# Fitting a minibinder to a surface of rings and charges

How can a small helical protein cover exposed aromatic rings while also satisfying the charged side chains and backbone groups between them? That is the problem posed by this site on an SH3b domain-containing protein from Capnocytophaga. None of the binders here has been made or assayed, and all structures and binding effects are predictions.

Target sequence: MKPLLSAILILCCSCRYFSSSPAQEEVINTADVVYTEKKDSVEDTHSEGKRIGNPIDYNAPTIKEVYVTTRDSIDFYEEADDKSARLGKLPYAEKVEVVQELNSWYGIKQRTQRKYKRDGKEIILWQWEKLFIKREQTGDISQIKLNYKELITTEDKKPLKKINIRFVTKDEYLAQKANAVDFIDTTNTIKKVKGKLRLPCQECKNKYVTYIDSLAPKYDENRIEHTYIGEIPFLNQYLISTTYYEDWDYTLIDKTTGKKLTLAAYPYITLDRQYFMTLLDNVYEGVTEFSLYSIDETNKIKQVFSTTFTQWALVLDEKDREQVFMGSDGNLYAKVINVSVRWDQKGHYNPRGQYICISIKK

Starting 71-residue binder: MSLTEKIINQFREEIKRNHATTEEELMDVLEIMVNRLKTIRKHQPKPLTKEQLEKAVKELKKEVEKILEER

Computed backbone of the complex, before any changes:
Amino acid sequence: MKPLLSAILILCCSCRYFSSSPAQEEVINTADVVYTEKKDSVEDTHSEGKRIGNPIDYNAPTIKEVYVTTRDSIDFYEEADDKSARLGKLPYAEKVEVVQELNSWYGIKQRTQRKYKRDGKEIILWQWEKLFIKREQTGDISQIKLNYKELITTEDKKPLKKINIRFVTKDEYLAQKANAVDFIDTTNTIKKVKGKLRLPCQECKNKYVTYIDSLAPKYDENRIEHTYIGEIPFLNQYLISTTYYEDWDYTLIDKTTGKKLTLAAYPYITLDRQYFMTLLDNVYEGVTEFSLYSIDETNKIKQVFSTTFTQWALVLDEKDREQVFMGSDGNLYAKVINVSVRWDQKGHYNPRGQYICISIKK
Amino acid sequence: MSLTEKIINQFREEIKRNHATTEEELMDVLEIMVNRLKTIRKHQPKPLTKEQLEKAVKELKKEVEKILEER
Repeated sequence: MKPLLSAILILCCSCRYFSSSPAQEEVINTADVVYTEKKDSVEDTHSEGKRIGNPIDYNAPTIKEVYVTTRDSIDFYEEADDKSARLGKLPYAEKVEVVQELNSWYGIKQRTQRKYKRDGKEIILWQWEKLFIKREQTGDISQIKLNYKELITTEDKKPLKKINIRFVTKDEYLAQKANAVDFIDTTNTIKKVKGKLRLPCQECKNKYVTYIDSLAPKYDENRIEHTYIGEIPFLNQYLISTTYYEDWDYTLIDKTTGKKLTLAAYPYITLDRQYFMTLLDNVYEGVTEFSLYSIDETNKIKQVFSTTFTQWALVLDEKDREQVFMGSDGNLYAKVINVSVRWDQKGHYNPRGQYICISIKK
Repeated sequence: MSLTEKIINQFREEIKRNHATTEEELMDVLEIMVNRLKTIRKHQPKPLTKEQLEKAVKELKKEVEKILEER
């Protein structure tokens, strides 16, 4: 995951991008889908011979899928009528399956809770029902976007004091990508010998910092693999990555002292050499992690702050192209997507996104 | 938290979101999770190993069995 952002753009992860075919024809399905109760128990969920709510078969045919395009949520209703009971809310970007199309309403499959009495006791029933939402509050997945509030929402809910984030156009993004900067020099690779990566270090014991791989197949859970990435000459640092069984990181190593600084992701260094930023797509926790580091005039590195963004994720490159880079203007550029639509309903990536620019406040 | 634990947590959240309780419903959610893992494996610079994917799927199946037994 972390190497996704590295200058080691290699490549072998070619994927043709797909969008879901938008060509599914709407069928006017006035099928009053015959009610089928999806309860597996022999206990009767009927009260006095009547069904509870508007149950529908889980497998009832879907006419089409739409998304909630109204912020910050919409109501769903028991009937196709504004005066009917409002049974709950659907958030912006929620995908819904349409089973009936009316003038101003969609009948949708919706899991909901009902309460009913049996023998004087209140029983709670969760079931699939045909319920109703307003058509005008929905639309295509392409209408789902991030807004500014979502860009700046962090896990701790605190304001961002050191950076600004803004949307940019695709043209602005591509123009800046053509002027991207990268201070990592990969032209002179230090090679491993017998699983040992030996980095020359002037003041170190024995004149090296040594990293040793542990790759024995029998002990896969103990695996450690170090990879030399390159060096940052002006900063007098080596850069390596290390892959563990279930994790990875990056390390800067001072060429003179051997002093180490561990980073969560690739360091994008500003053209003026005063800062670097890391941006990590933590796909298993569904968050994007950011850190800002300063470089003072004596090349001392200090972490300024870190934060976790909860509402957006990096878009994966369908063609294994870098989606994050440092512009010559000192800003970090990325292609991003609302986390709610990062995955489609079947678990595949959504390739659509928006473009952002992260700037350091002056 | 291990990778497997993070994946199980995501699965539990999907189960909650979908209010999945029957075997059919739970297996549909499991299929979604397996597709996510395959997609992650395909697109990451350091993809999940085949062994890690197989372990995760095995643990997801165990979670389904546990839920069904507790009904």

Each variant is built from and compared with the baseline, the best design so far.

## The near end of helix 2 and its neighbouring contacts

What does the mutation E25L, early in binder helix 2, do?

It is expected to reduce affinity. The glutamate lies against target Y58, forms a salt bridge with target R111 and hydrogen-bonds to target W128. Leucine can only pack, here against W128. The binder shifts, and its E24 and D28 lose their hydrogen bonds too, suggesting that the glutamate positions this polar patch.

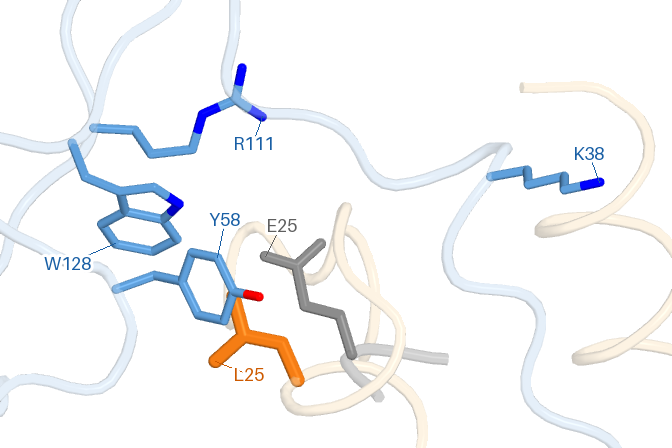
Binder mutation E25L, with the old side chain gray, the new one orange, and target Y58, R111 and W128 blue. These views use one predicted model apiece and draw its polar contacts as dashes; a bond that most other predictions lack is treated as absent in the text.

How does I40Q, farther along helix 2, fare?

The variant is predicted to bind much more weakly. Isoleucine nestles among target V283, Y284 and W343, where a polar amide would probably shed water without finding partners. No reliable pose emerges for glutamine, so this remains an inference.

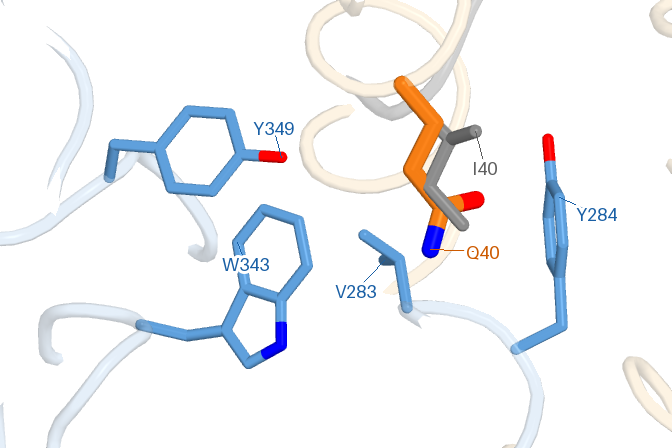
Binder mutation I40Q among target V283, Y284, W343 and Y349.

What follows from L3D, at the start of helix 1?

A large loss of affinity is predicted. Like leucine, aspartate touches target E246 and Y284 and hydrogen-bonds to E246 through its backbone, although the pose shifts. These contacts do not explain the loss, but placing an acid beside E246 may be costly.

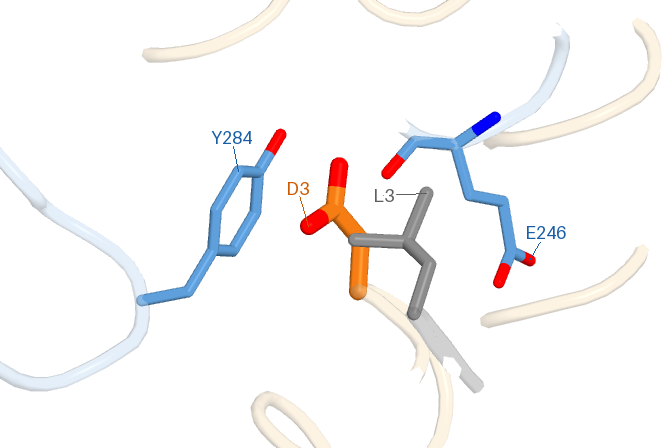
Binder mutation L3D beside target E246 and Y284.

Back on helix 2, what is the effect of D28L?

This variant is predicted to bind more weakly. Both side chains rest against target Y58, but only aspartate hydrogen-bonds to it. The shifted binder gains packing elsewhere, apparently too little to repay that bond.

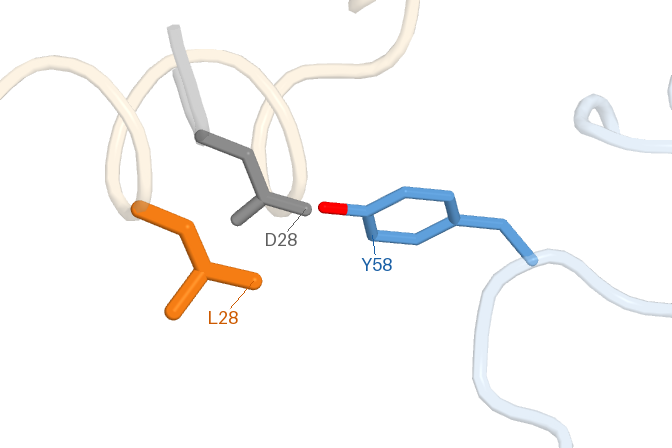
Binder mutation D28L next to target Y58.

## Around target Y284 and G347

What happens with L48Y, in the binder loop after helix 2?

It is expected to reduce affinity sharply. Leucine only grazes target Y284, and the tyrosine variant cannot be placed with confidence. So slight a contact explains little; perhaps the larger ring disturbs the binder's own loop.

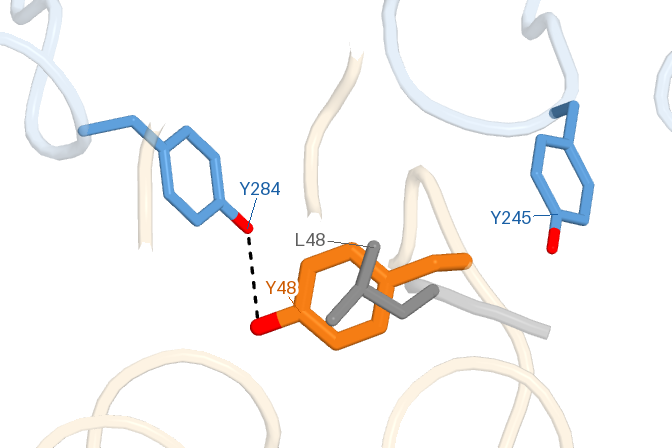
Binder mutation L48Y near target Y245 and Y284.

And with K6F, in helix 1?

Much weaker binding is predicted. Lysine lies along target Y284 and E285 and forms a salt bridge with the latter. Phenylalanine cannot pair with that charge, a plausible cause, though its own pose is uncertain.

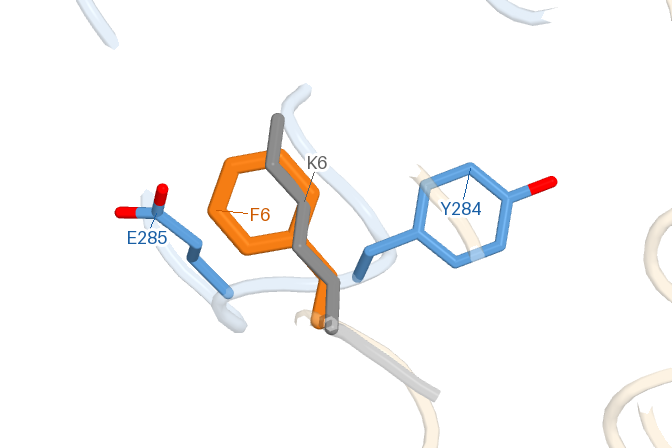
Binder mutation K6F with target Y284 and E285.

How does N35Y, midway along helix 2, compare with the baseline?

It is predicted to bind far more weakly. Asparagine hydrogen-bonds to the backbone of target K346 and sits against target G347. The variant has no dependable pose, but such a close approach to the main chain probably leaves little room for a ring.

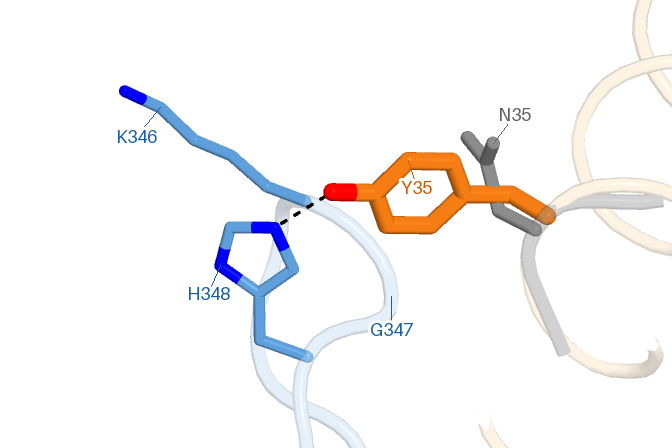
Binder mutation N35Y by target K346, G347 and H348.

What if L3H and Q10F in helix 1 accompany R36Y in helix 2?

Together they are expected to reduce affinity greatly, and their contacts are unresolved. In the baseline, binder L3 packs against target E246 and Y284, binder Q10 hydrogen-bonds to the backbone of target V283 and Y284, and binder R36 lies against target W343 and G347. Phenylalanine cannot make glutamine's bonds, but no mutation can be blamed alone.

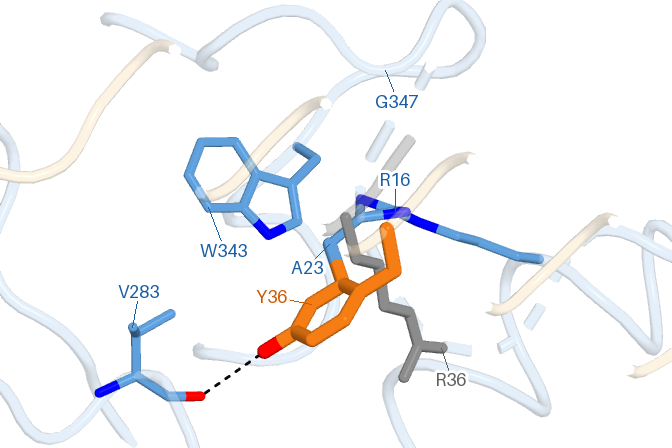
Binder mutation R36Y with target V283, W343 and G347.

What about combining L3M with the helix 2 mutations R36H and K42E?

The trio is predicted to bind much more weakly, with no trustworthy pose. Binder K42 has no steady target contact, whereas L3 and R36 both pack at the interface. Altered packing or the more negative charge could be responsible. The starting design remains the baseline.

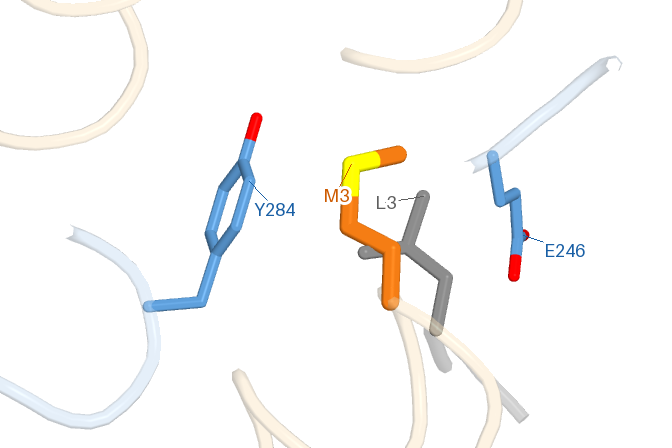
Binder mutation L3M against target E246 and Y284.

## The far end of helix 2 and the flanking contacts

What comes of T39E in helix 2, Q44Y in the following loop and R71Q at the C-terminus?

The combination is expected to enhance affinity, and all three mutations enter the baseline. Binder Q44 only brushes target V283 and L316, while tyrosine packs against both and hydrogen-bonds to target D281. Binder E39 keeps threonine's contact with target W343 and trades a hydrogen bond to target G347's backbone for one to target H348, although it approaches the like charge of target E318. Position 71 hardly engages the target either way.

The pose shifts, bringing binder R17 and N18 to target K95 while binder H19 leaves target R111. The tyrosine's fuller packing is an attractive explanation, but its contribution is not isolated.

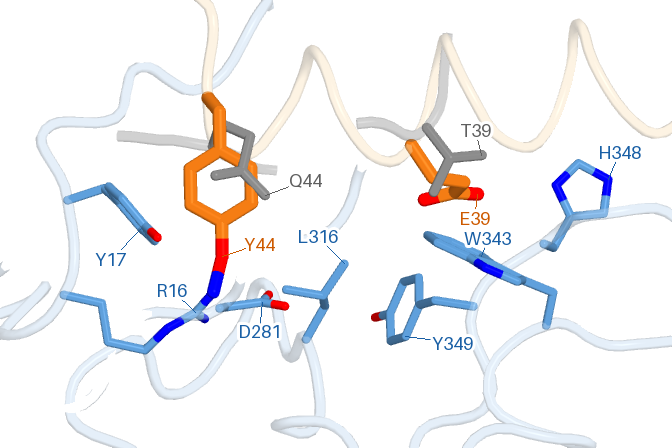
Binder mutations Q44Y and T39E with target D281, L316, W343, H348 and Y349.

On this baseline, what does K6Y do in helix 1?

It is expected to reduce affinity. Tyrosine retains packing against target Y284 and E285, but the salt bridge to E285 becomes a hydrogen bond. Taken with K6F, this suggests that a flexible, positive side chain suits the position better than a ring.

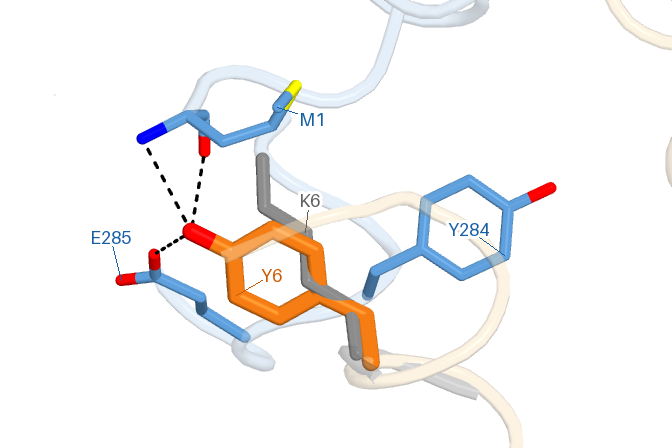
Binder mutation K6Y alongside target Y284 and E285.

How do N35W and K38N in helix 2 fare with the loop mutation L48F?

The variant is predicted to bind far more weakly, and its placement is uncertain. It replaces binder N35 and K38, which hydrogen-bond to the backbones of target K346 and E26, respectively. Rings at positions 35 and 48 echo earlier losses, though the effects cannot be separated here.

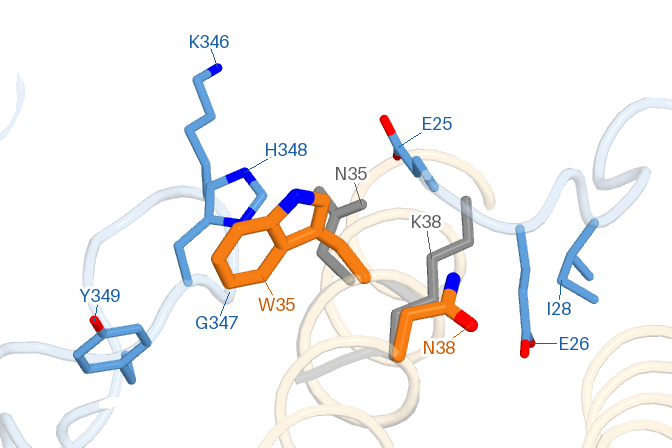
Binder mutations N35W and K38N laid onto the earlier pose, near target E26, I28, K346, G347 and H348.

What is the result of H43L, at the end of helix 2?

This variant is predicted to bind more tightly and becomes the baseline. Histidine contacts target L316, D317 and E318; leucine keeps L316 and E318 and reaches target Y349. A nonpolar side chain plausibly fits better between a leucine and a ring. The accompanying shift may also matter: binder E24 regains its hydrogen bond to target N59, while binder N18 loses its bond to target K95.

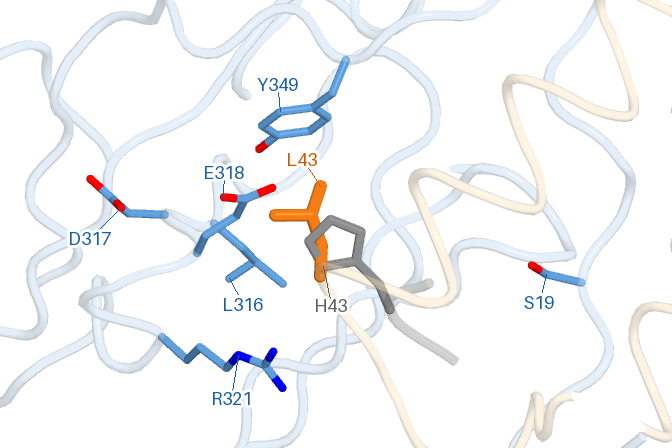
Binder mutation H43L amid target L316, D317, E318 and Y349.

In helix 3, what does Q52L change?

Predicted affinity is essentially unchanged, so the baseline keeps glutamine. Both residues pack against target Y245, but leucine gives up the hydrogen bond to its backbone. Either that bond is worth little, or a new salt bridge between binder K46 and target E225 compensates.

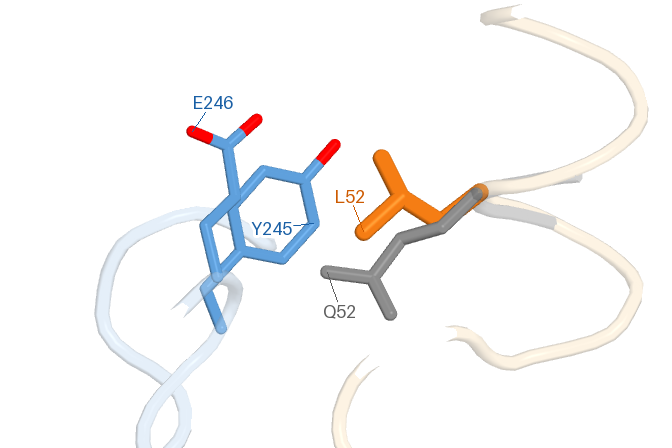
Binder mutation Q52L by target Y245 and E246, with the old binder laid onto the new pose.

## The interface as a whole

The best design carries T39E, H43L, Q44Y and R71Q. It is predicted to bind far more tightly than the start, with a confidently modelled interface.

Its sequence: MSLTEKIINQFREEIKRNHATTEEELMDVLEIMVNRLKEIRKLYPKPLTKEQLEKAVKELKKEVEKILEEQ

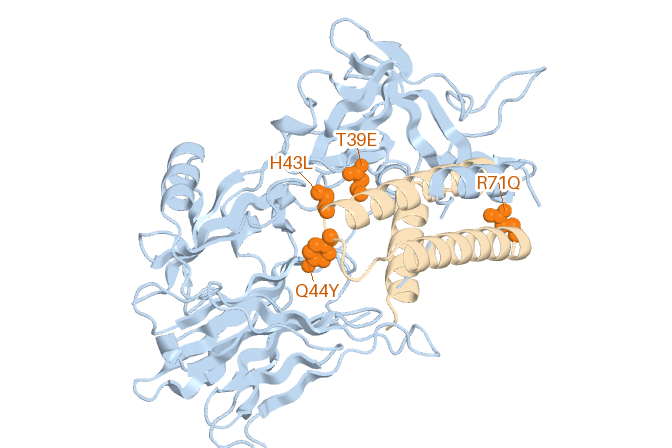
The final complex, with the target pale blue, the binder pale orange and the mutated side chains as orange spheres.

The predictions favor nonpolar cover for target V283, Y284, L316, W343 and Y349, supplied by binder L3, I7, I40 and L43. Binder Y44 and E39 extend that cover, though they are supported only as part of a combination.

Around this centre, they favor keeping the binder's polar residues: lysine at 6 near target E285, acids at 25 and 28 facing target W128 and Y58, and a compact asparagine at 35 against the target backbone. Binder Q10 also bonds to backbone, while position 52 tolerates leucine. They disfavor an acid at 3, a polar amide at 40, leucine at 25 or 28, and aromatic rings at 6, 35 or 48.